# Fitting a helical minibinder to an arginine-rich site

A surface crowded with arginines is an awkward thing to bind. Each arginine offers a charged tip for a salt bridge and a long stem for packing, but covering charged groups means stripping away their water. The site here, on a cytosolic protein from Granulibacter bethesdensis, mixes arginines with a histidine and several nonpolar side chains.

Target sequence: MSDSKNQTEQDSDPLISKLSLALARLPPGNLASLRRAIPGHGCPEFWRIFYSQKLDQDRKYNDQAWEWVMIAIARLTPTGQPLIRSGNKEDFKLSAHNSDISLGQALSDANVSEKRFTGLLNAPFVQRREMVMRLVHVLSAARARFNMNDIAQLLVQEHHDPRATNNPLRKLAKDYYHASDVKEKEKANA

Starting binder, 65 residues: MKLEDVTLEELKAYFEYELPDDFENVYDESKSDEENLNALRAYFEKELGEESDYEALGRFIERHF

None of these binders has been made or assayed; all structures and outcomes are computed. Each candidate is built on the best design so far, called the baseline, and compared with it. Residues belong to the binder unless marked as the target's.

## Y14T

Y14, in helix 1, rests against target H137 and hydrogen-bonds to it. With the starting design as the baseline, Y14T sharply lowers predicted affinity. The candidate cannot be placed reliably on the target, probably because threonine is too short to stand in for tyrosine's ring and distant hydroxyl.

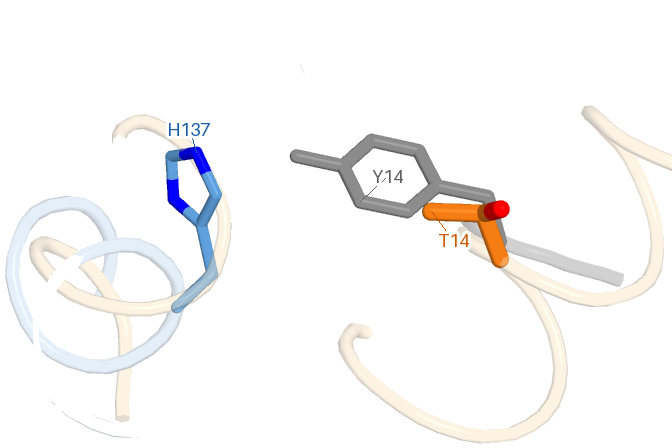
Y14T is overlaid on the baseline pose near target H137, with the old side chain gray, the new one orange and the target blue. Here and below, any dashes link polar atoms that lie close in one sampled model; the text counts only contacts that most of the models share.

## L48F/H64N

L48, in helix 3, only grazes target R116, R134 and H137. H64, in helix 4, lies against target L83 and hydrogen-bonds to that loop's backbone. Under L48F/H64N, the modelled interface becomes much stronger, and both replacements enter the baseline.

F48 packs against target R134 and H137, while F44 and D53 also settle against that histidine. N64 holds no lasting contact, and Y17 and F60 let go of target L83. Fuller packing around the histidine is a plausible cause, although neither replacement is tried alone.

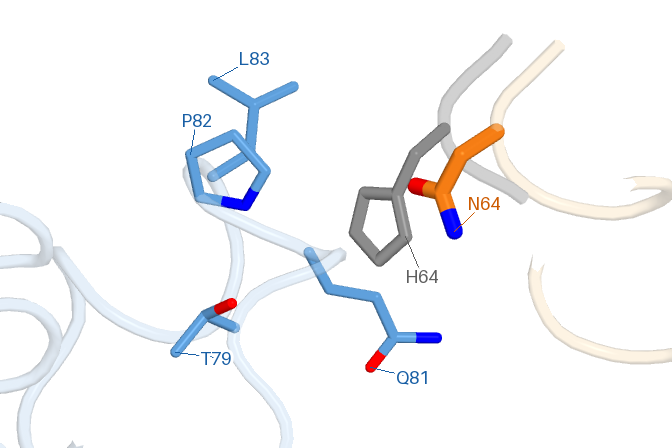
H64N is shown beside target T79, Q81, P82 and L83.

## L19E/R59Q

L19, in the loop after helix 1, touches target H137, and R59 in helix 4 touches target A142. The L19E/R59Q variant is predicted to bind far worse, and no dependable bound structure emerges. Putting a charge into the packing around the histidine may be costly, but R59Q could also contribute.

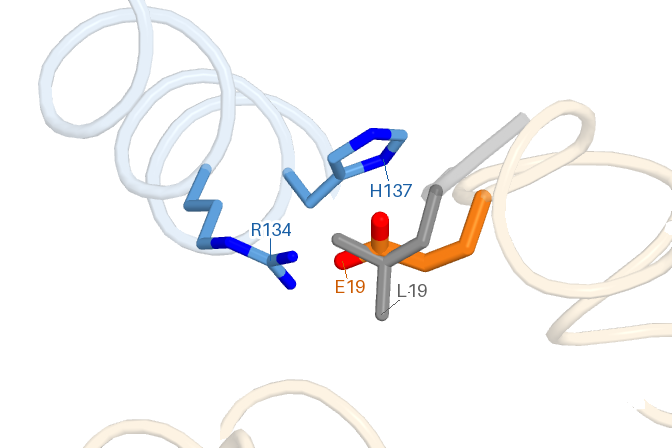
L19E is shown with target R134 and H137.

## A56E

A56, in helix 4, sits at the edge of contact with target H137, V138 and A141. For A56E, computed binding is far lower. Its placement is uncertain, but a reasonable inference is that a space suited to a methyl group cannot take a long, charged side chain.

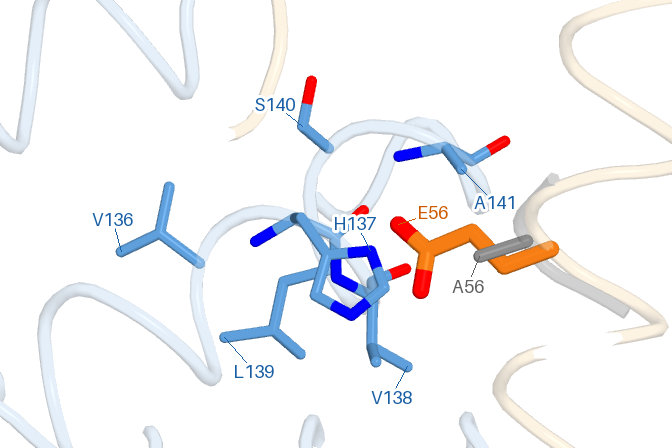
A56E is overlaid on the baseline pose beside target V136 through A141.

## Y14I/Y17F

Both tyrosines are in helix 1. Y14 engages target H137, while Y17 lies along target R35 and makes a backbone hydrogen bond with it. Variant Y14I/Y17F behaves in the prediction as a severely compromised binder.

I14 scarcely reaches the histidine, F44 loses its contact there, and F17 shifts to target R36. Together with Y14T, this suggests that position 14 needs tyrosine's reach, though the share due to Y17F is unknown.

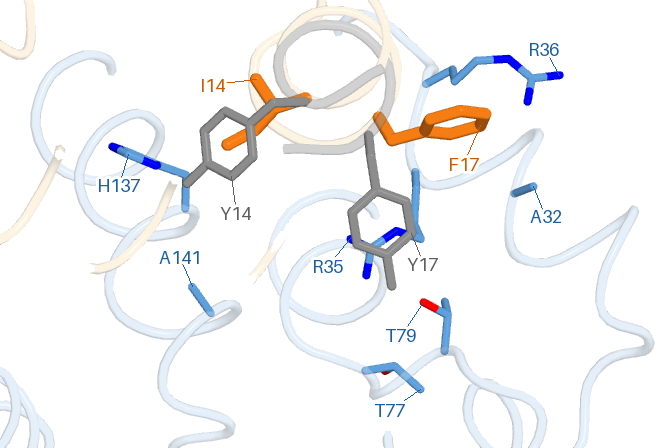
Y14I and Y17F are shown with target residues including R35, R36, T79 and H137.

## R63D

R63, in helix 4, hydrogen-bonds to the backbone of target A141 and leans on target R143 despite their like charges. What R63D does to predicted binding is weaken it.

D63 does form a salt bridge with target R143, but the backbone bond and packing disappear, as does the contact between F44 and target H137. The new ion pair apparently cannot repay what the longer arginine provides.

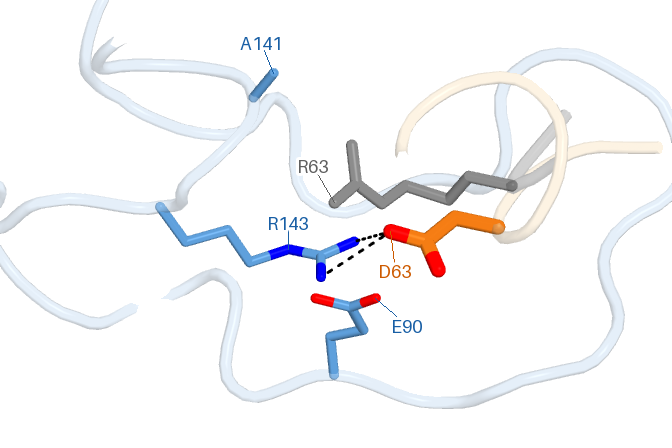
R63D is shown with target E90, A141 and R143.

## D21I

D21, in helix 2, touches target I38 and forms a salt bridge with target R75. Relative to the baseline, D21I raises predicted affinity, and it is carried forward.

I21 packs against both of those target residues. Elsewhere, S52 gains a hydrogen bond to target R116 and Y43 loses one to target R134. A neutral side chain may be cheaper to hold against the target's isoleucine than a carboxylate, even at the price of a salt bridge.

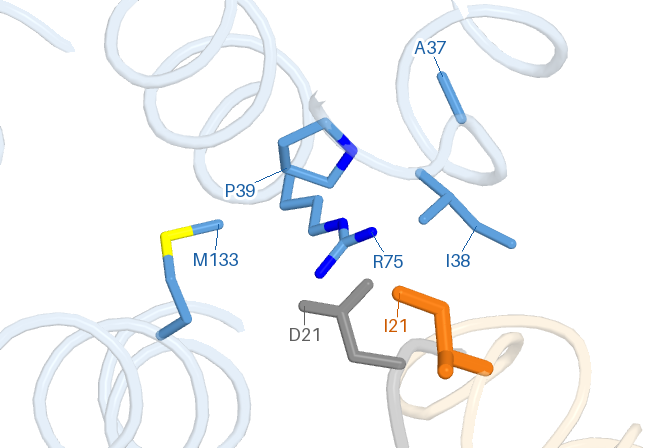
D21I is shown among target A37, I38, P39, R75 and M133.

## A13M/E50H

A13, in helix 1, contacts target L83. E50, in the loop before helix 4, hydrogen-bonds to target S113 and lies against target R116. Under A13M/E50H, the interface is expected to become much weaker.

Both new residues keep their packing partners, but H50 lacks the hydrogen bond, and D22 loses its salt bridge to target R134. Removing an acid beside an arginine could explain the drop, although methionine's effect cannot be separated out.

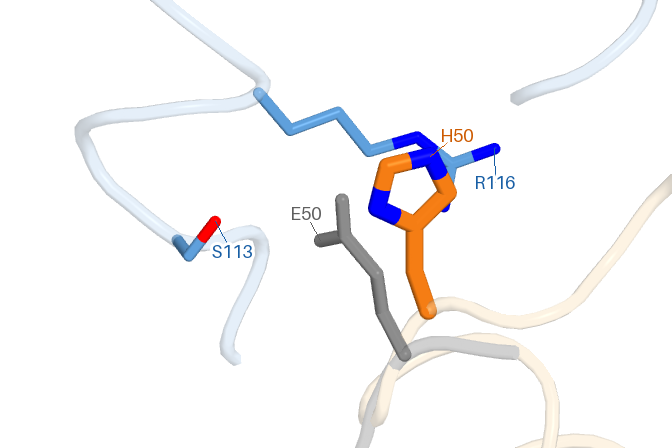
E50H is shown with target S113 and R116.

## S52E

S52, early in helix 4, hydrogen-bonds to target R116. The S52E variant is predicted to bind better and becomes the baseline.

E52 forms a salt bridge with that arginine, hydrogen-bonds to both the side chain and backbone of target S113, and packs against target V112 and V138. Glutamate seems to suit this spot along its whole length, with its stem on the valines and its tip among hydrogen-bond donors. The gain comes despite losing the bridge from D22 to target R134.

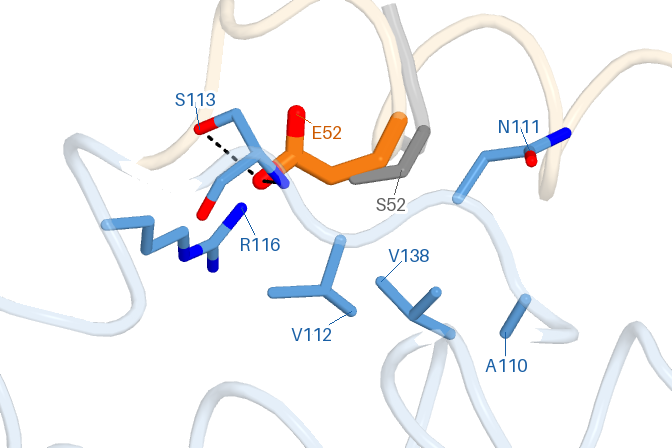
S52E is shown with target residues including V112, S113, R116 and V138.

## I21F/E47P

I21 now rests on target R36 and I38, and E47 in helix 3 pairs with target R134. For I21F/E47P, modelled binding is far lower, with no trustworthy arrangement of the complex. Proline removes the acid and probably disturbs the helix, while phenylalanine may be too bulky. Either could be responsible.

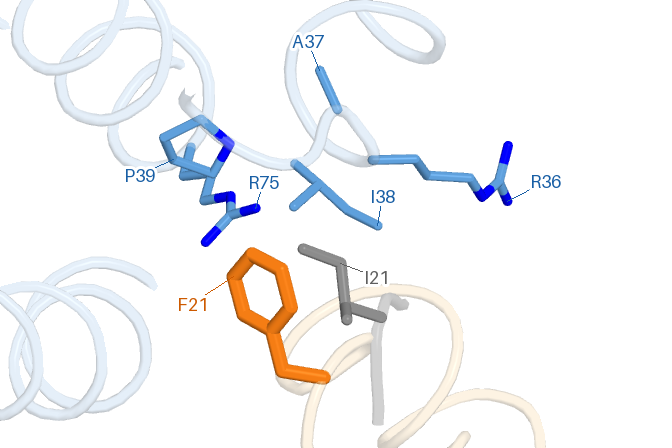
I21F is shown near target R36, A37, I38, P39 and R75.

## N64Y

N64, at the end of helix 4, only brushes target P82 and L83. Variant N64Y is computed to be roughly equivalent to the baseline, so asparagine stays.

Y64 packs against target L83 and S86 and hydrogen-bonds to target R143, while E52 loses a hydrogen bond to target S113. The contacts do not clearly explain why the additions bring no net benefit.

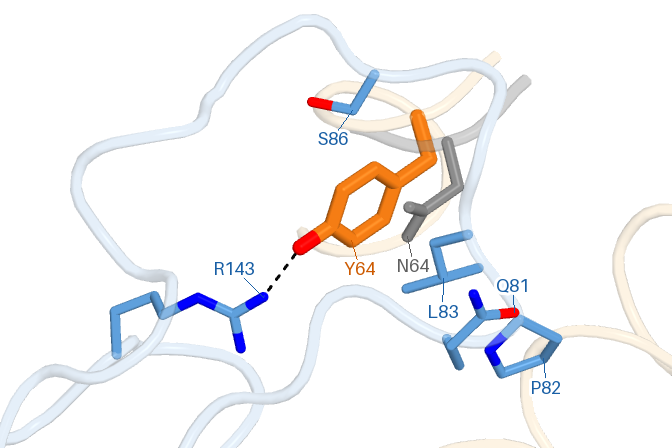
N64Y is shown with target Q81, P82, L83, S86 and R143.

## E52T/R59W

E52 engages target V112, S113, R116 and V138, and R59 rests on target A142. Against the baseline, E52T/R59W greatly lowers expected affinity.

T52 touches only target N111, and W59 makes just a glancing contact with target A141. Losing glutamate's network is a likely cause, though tryptophan may add to the cost.

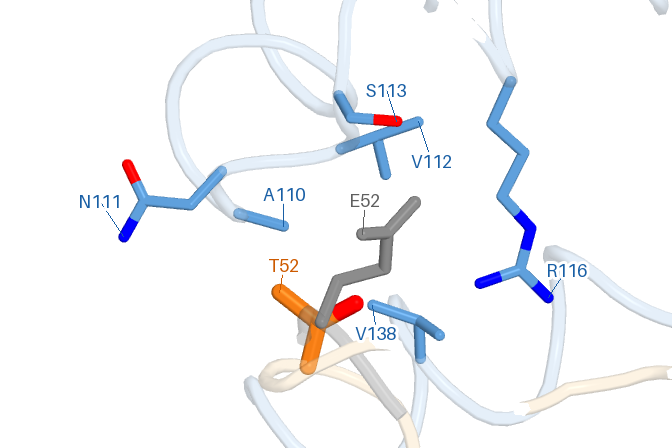
E52T is shown with target residues including N111, S113, R116 and V138.

## D53K/R63Q

D53, in helix 4, forms a salt bridge with target R116 and both hydrogen-bonds to and packs against target H137. R63 contacts target A141 and R143. Under D53K/R63Q, the predicted interface becomes far weaker.

The binder's position is too uncertain to assign new contacts. Lysine would plausibly be repelled by target R116, and glutamine may lack the reach of R63, but the two effects are not separated.

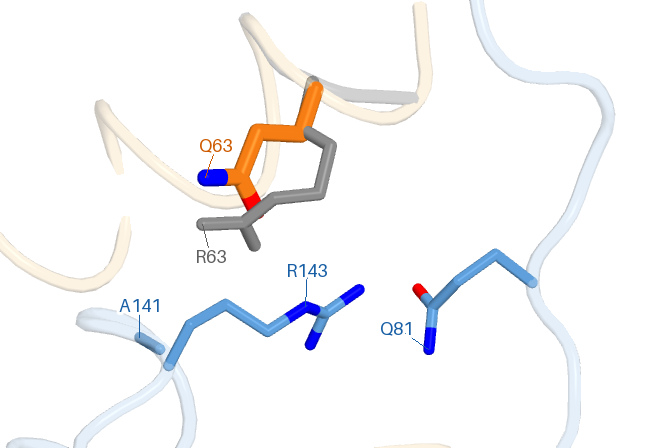
R63Q is overlaid on the baseline pose near target Q81, A141 and R143.

## E52V

Here E52 changes alone, starting from its polar bonds to target S113 and R116 and its packing on the two valines. The E52V variant is predicted to bind far worse.

V52 touches target N111 and V138 but makes none of the polar bonds, and Y17 and E55 lose hydrogen bonds too. Serine, threonine and valine at this position all point toward a need for glutamate's combination of length and charge.

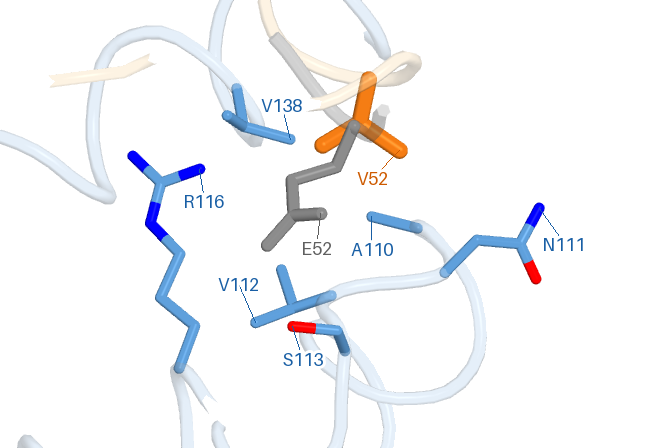
E52V is shown with target residues including N111, V112, R116 and V138.

## D53W

D53 links target R116 and H137 through one short side chain. For D53W, computed binding is much lower, and no convincing bound pose is found. Tryptophan cannot make the salt bridge and probably crowds the site. A preference for a small acid would fit the lysine candidate as well.

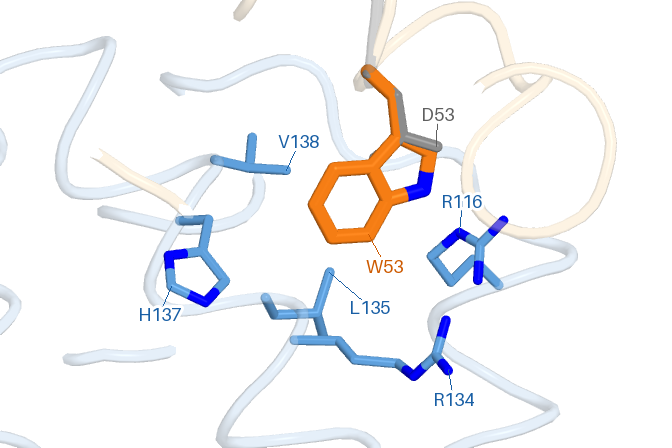
D53W is shown among target R116, R134, L135, H137 and V138.

## I21Q

I21 sits against target R36 and I38. What I21Q does to predicted binding is leave it about as it is, and the baseline keeps isoleucine.

Q21 still contacts target I38, and E24 picks up a salt bridge with target R36. Since a polar, neutral residue serves about equally, the earlier gain from D21I may owe more to removing aspartate than to adding hydrophobic surface.

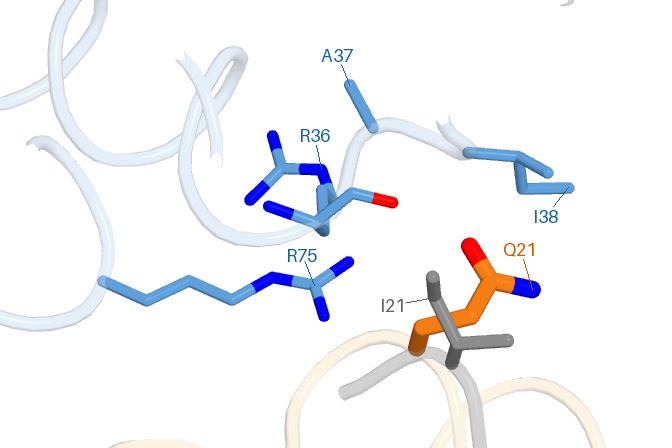
I21Q is shown with target R36, A37, I38 and R75.

## P20E

P20 begins helix 2 and nestles against target R36. Variant P20E is modelled as a heavily compromised binder, with no reliable placement on the target. Proline may supply a compact contact and a rigid turn that glutamate cannot reproduce, even with arginines nearby.

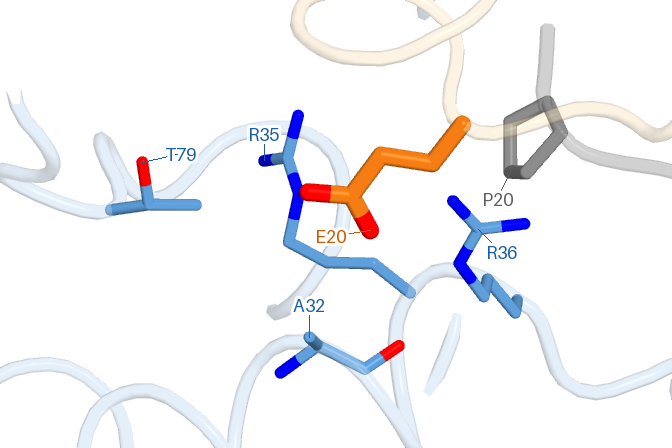
P20E is shown with target A32, R35, R36 and T79.

## What this target wants from a binder

The best design carries D21I/L48F/S52E/H64N. It is predicted to bind far better than the start, and its interface is modelled with confidence.

Final sequence: MKLEDVTLEELKAYFEYELPIDFENVYDESKSDEENLNALRAYFEKEFGEEEDYEALGRFIERNF

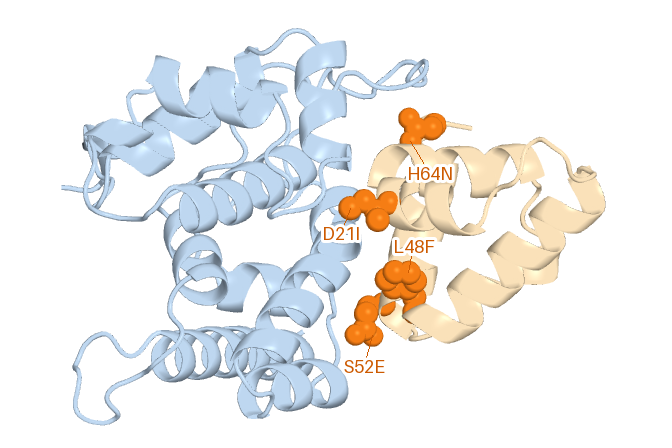
The final complex shows the target in pale blue and the binder in pale orange, with side chains that differ from the start as orange spheres.

The predictions favor surrounding target H137 with aromatic and nonpolar side chains: Y14, L19, F44 and F48. Beside them, they favor precisely placed acids, with a long E52 reaching target S113 and R116 and a short D53 linking target R116 and H137. E47 pairs with target R134, though its contribution is not isolated.

Further out, Y17 and E18 hold target R35. The predictions prefer proline at 20, a neutral isoleucine or glutamine at 21, a small residue at 56 and arginine at 63. Position 64 accepts asparagine or tyrosine about equally.

They argue against shortening Y14 or giving up the acids at 52 and 53. They also argue against adding acid merely because the target is rich in arginine. Doing so at 20, 56 or 63 lowers predicted binding, and it helps only at 52, where the carboxylate finds several partners at once.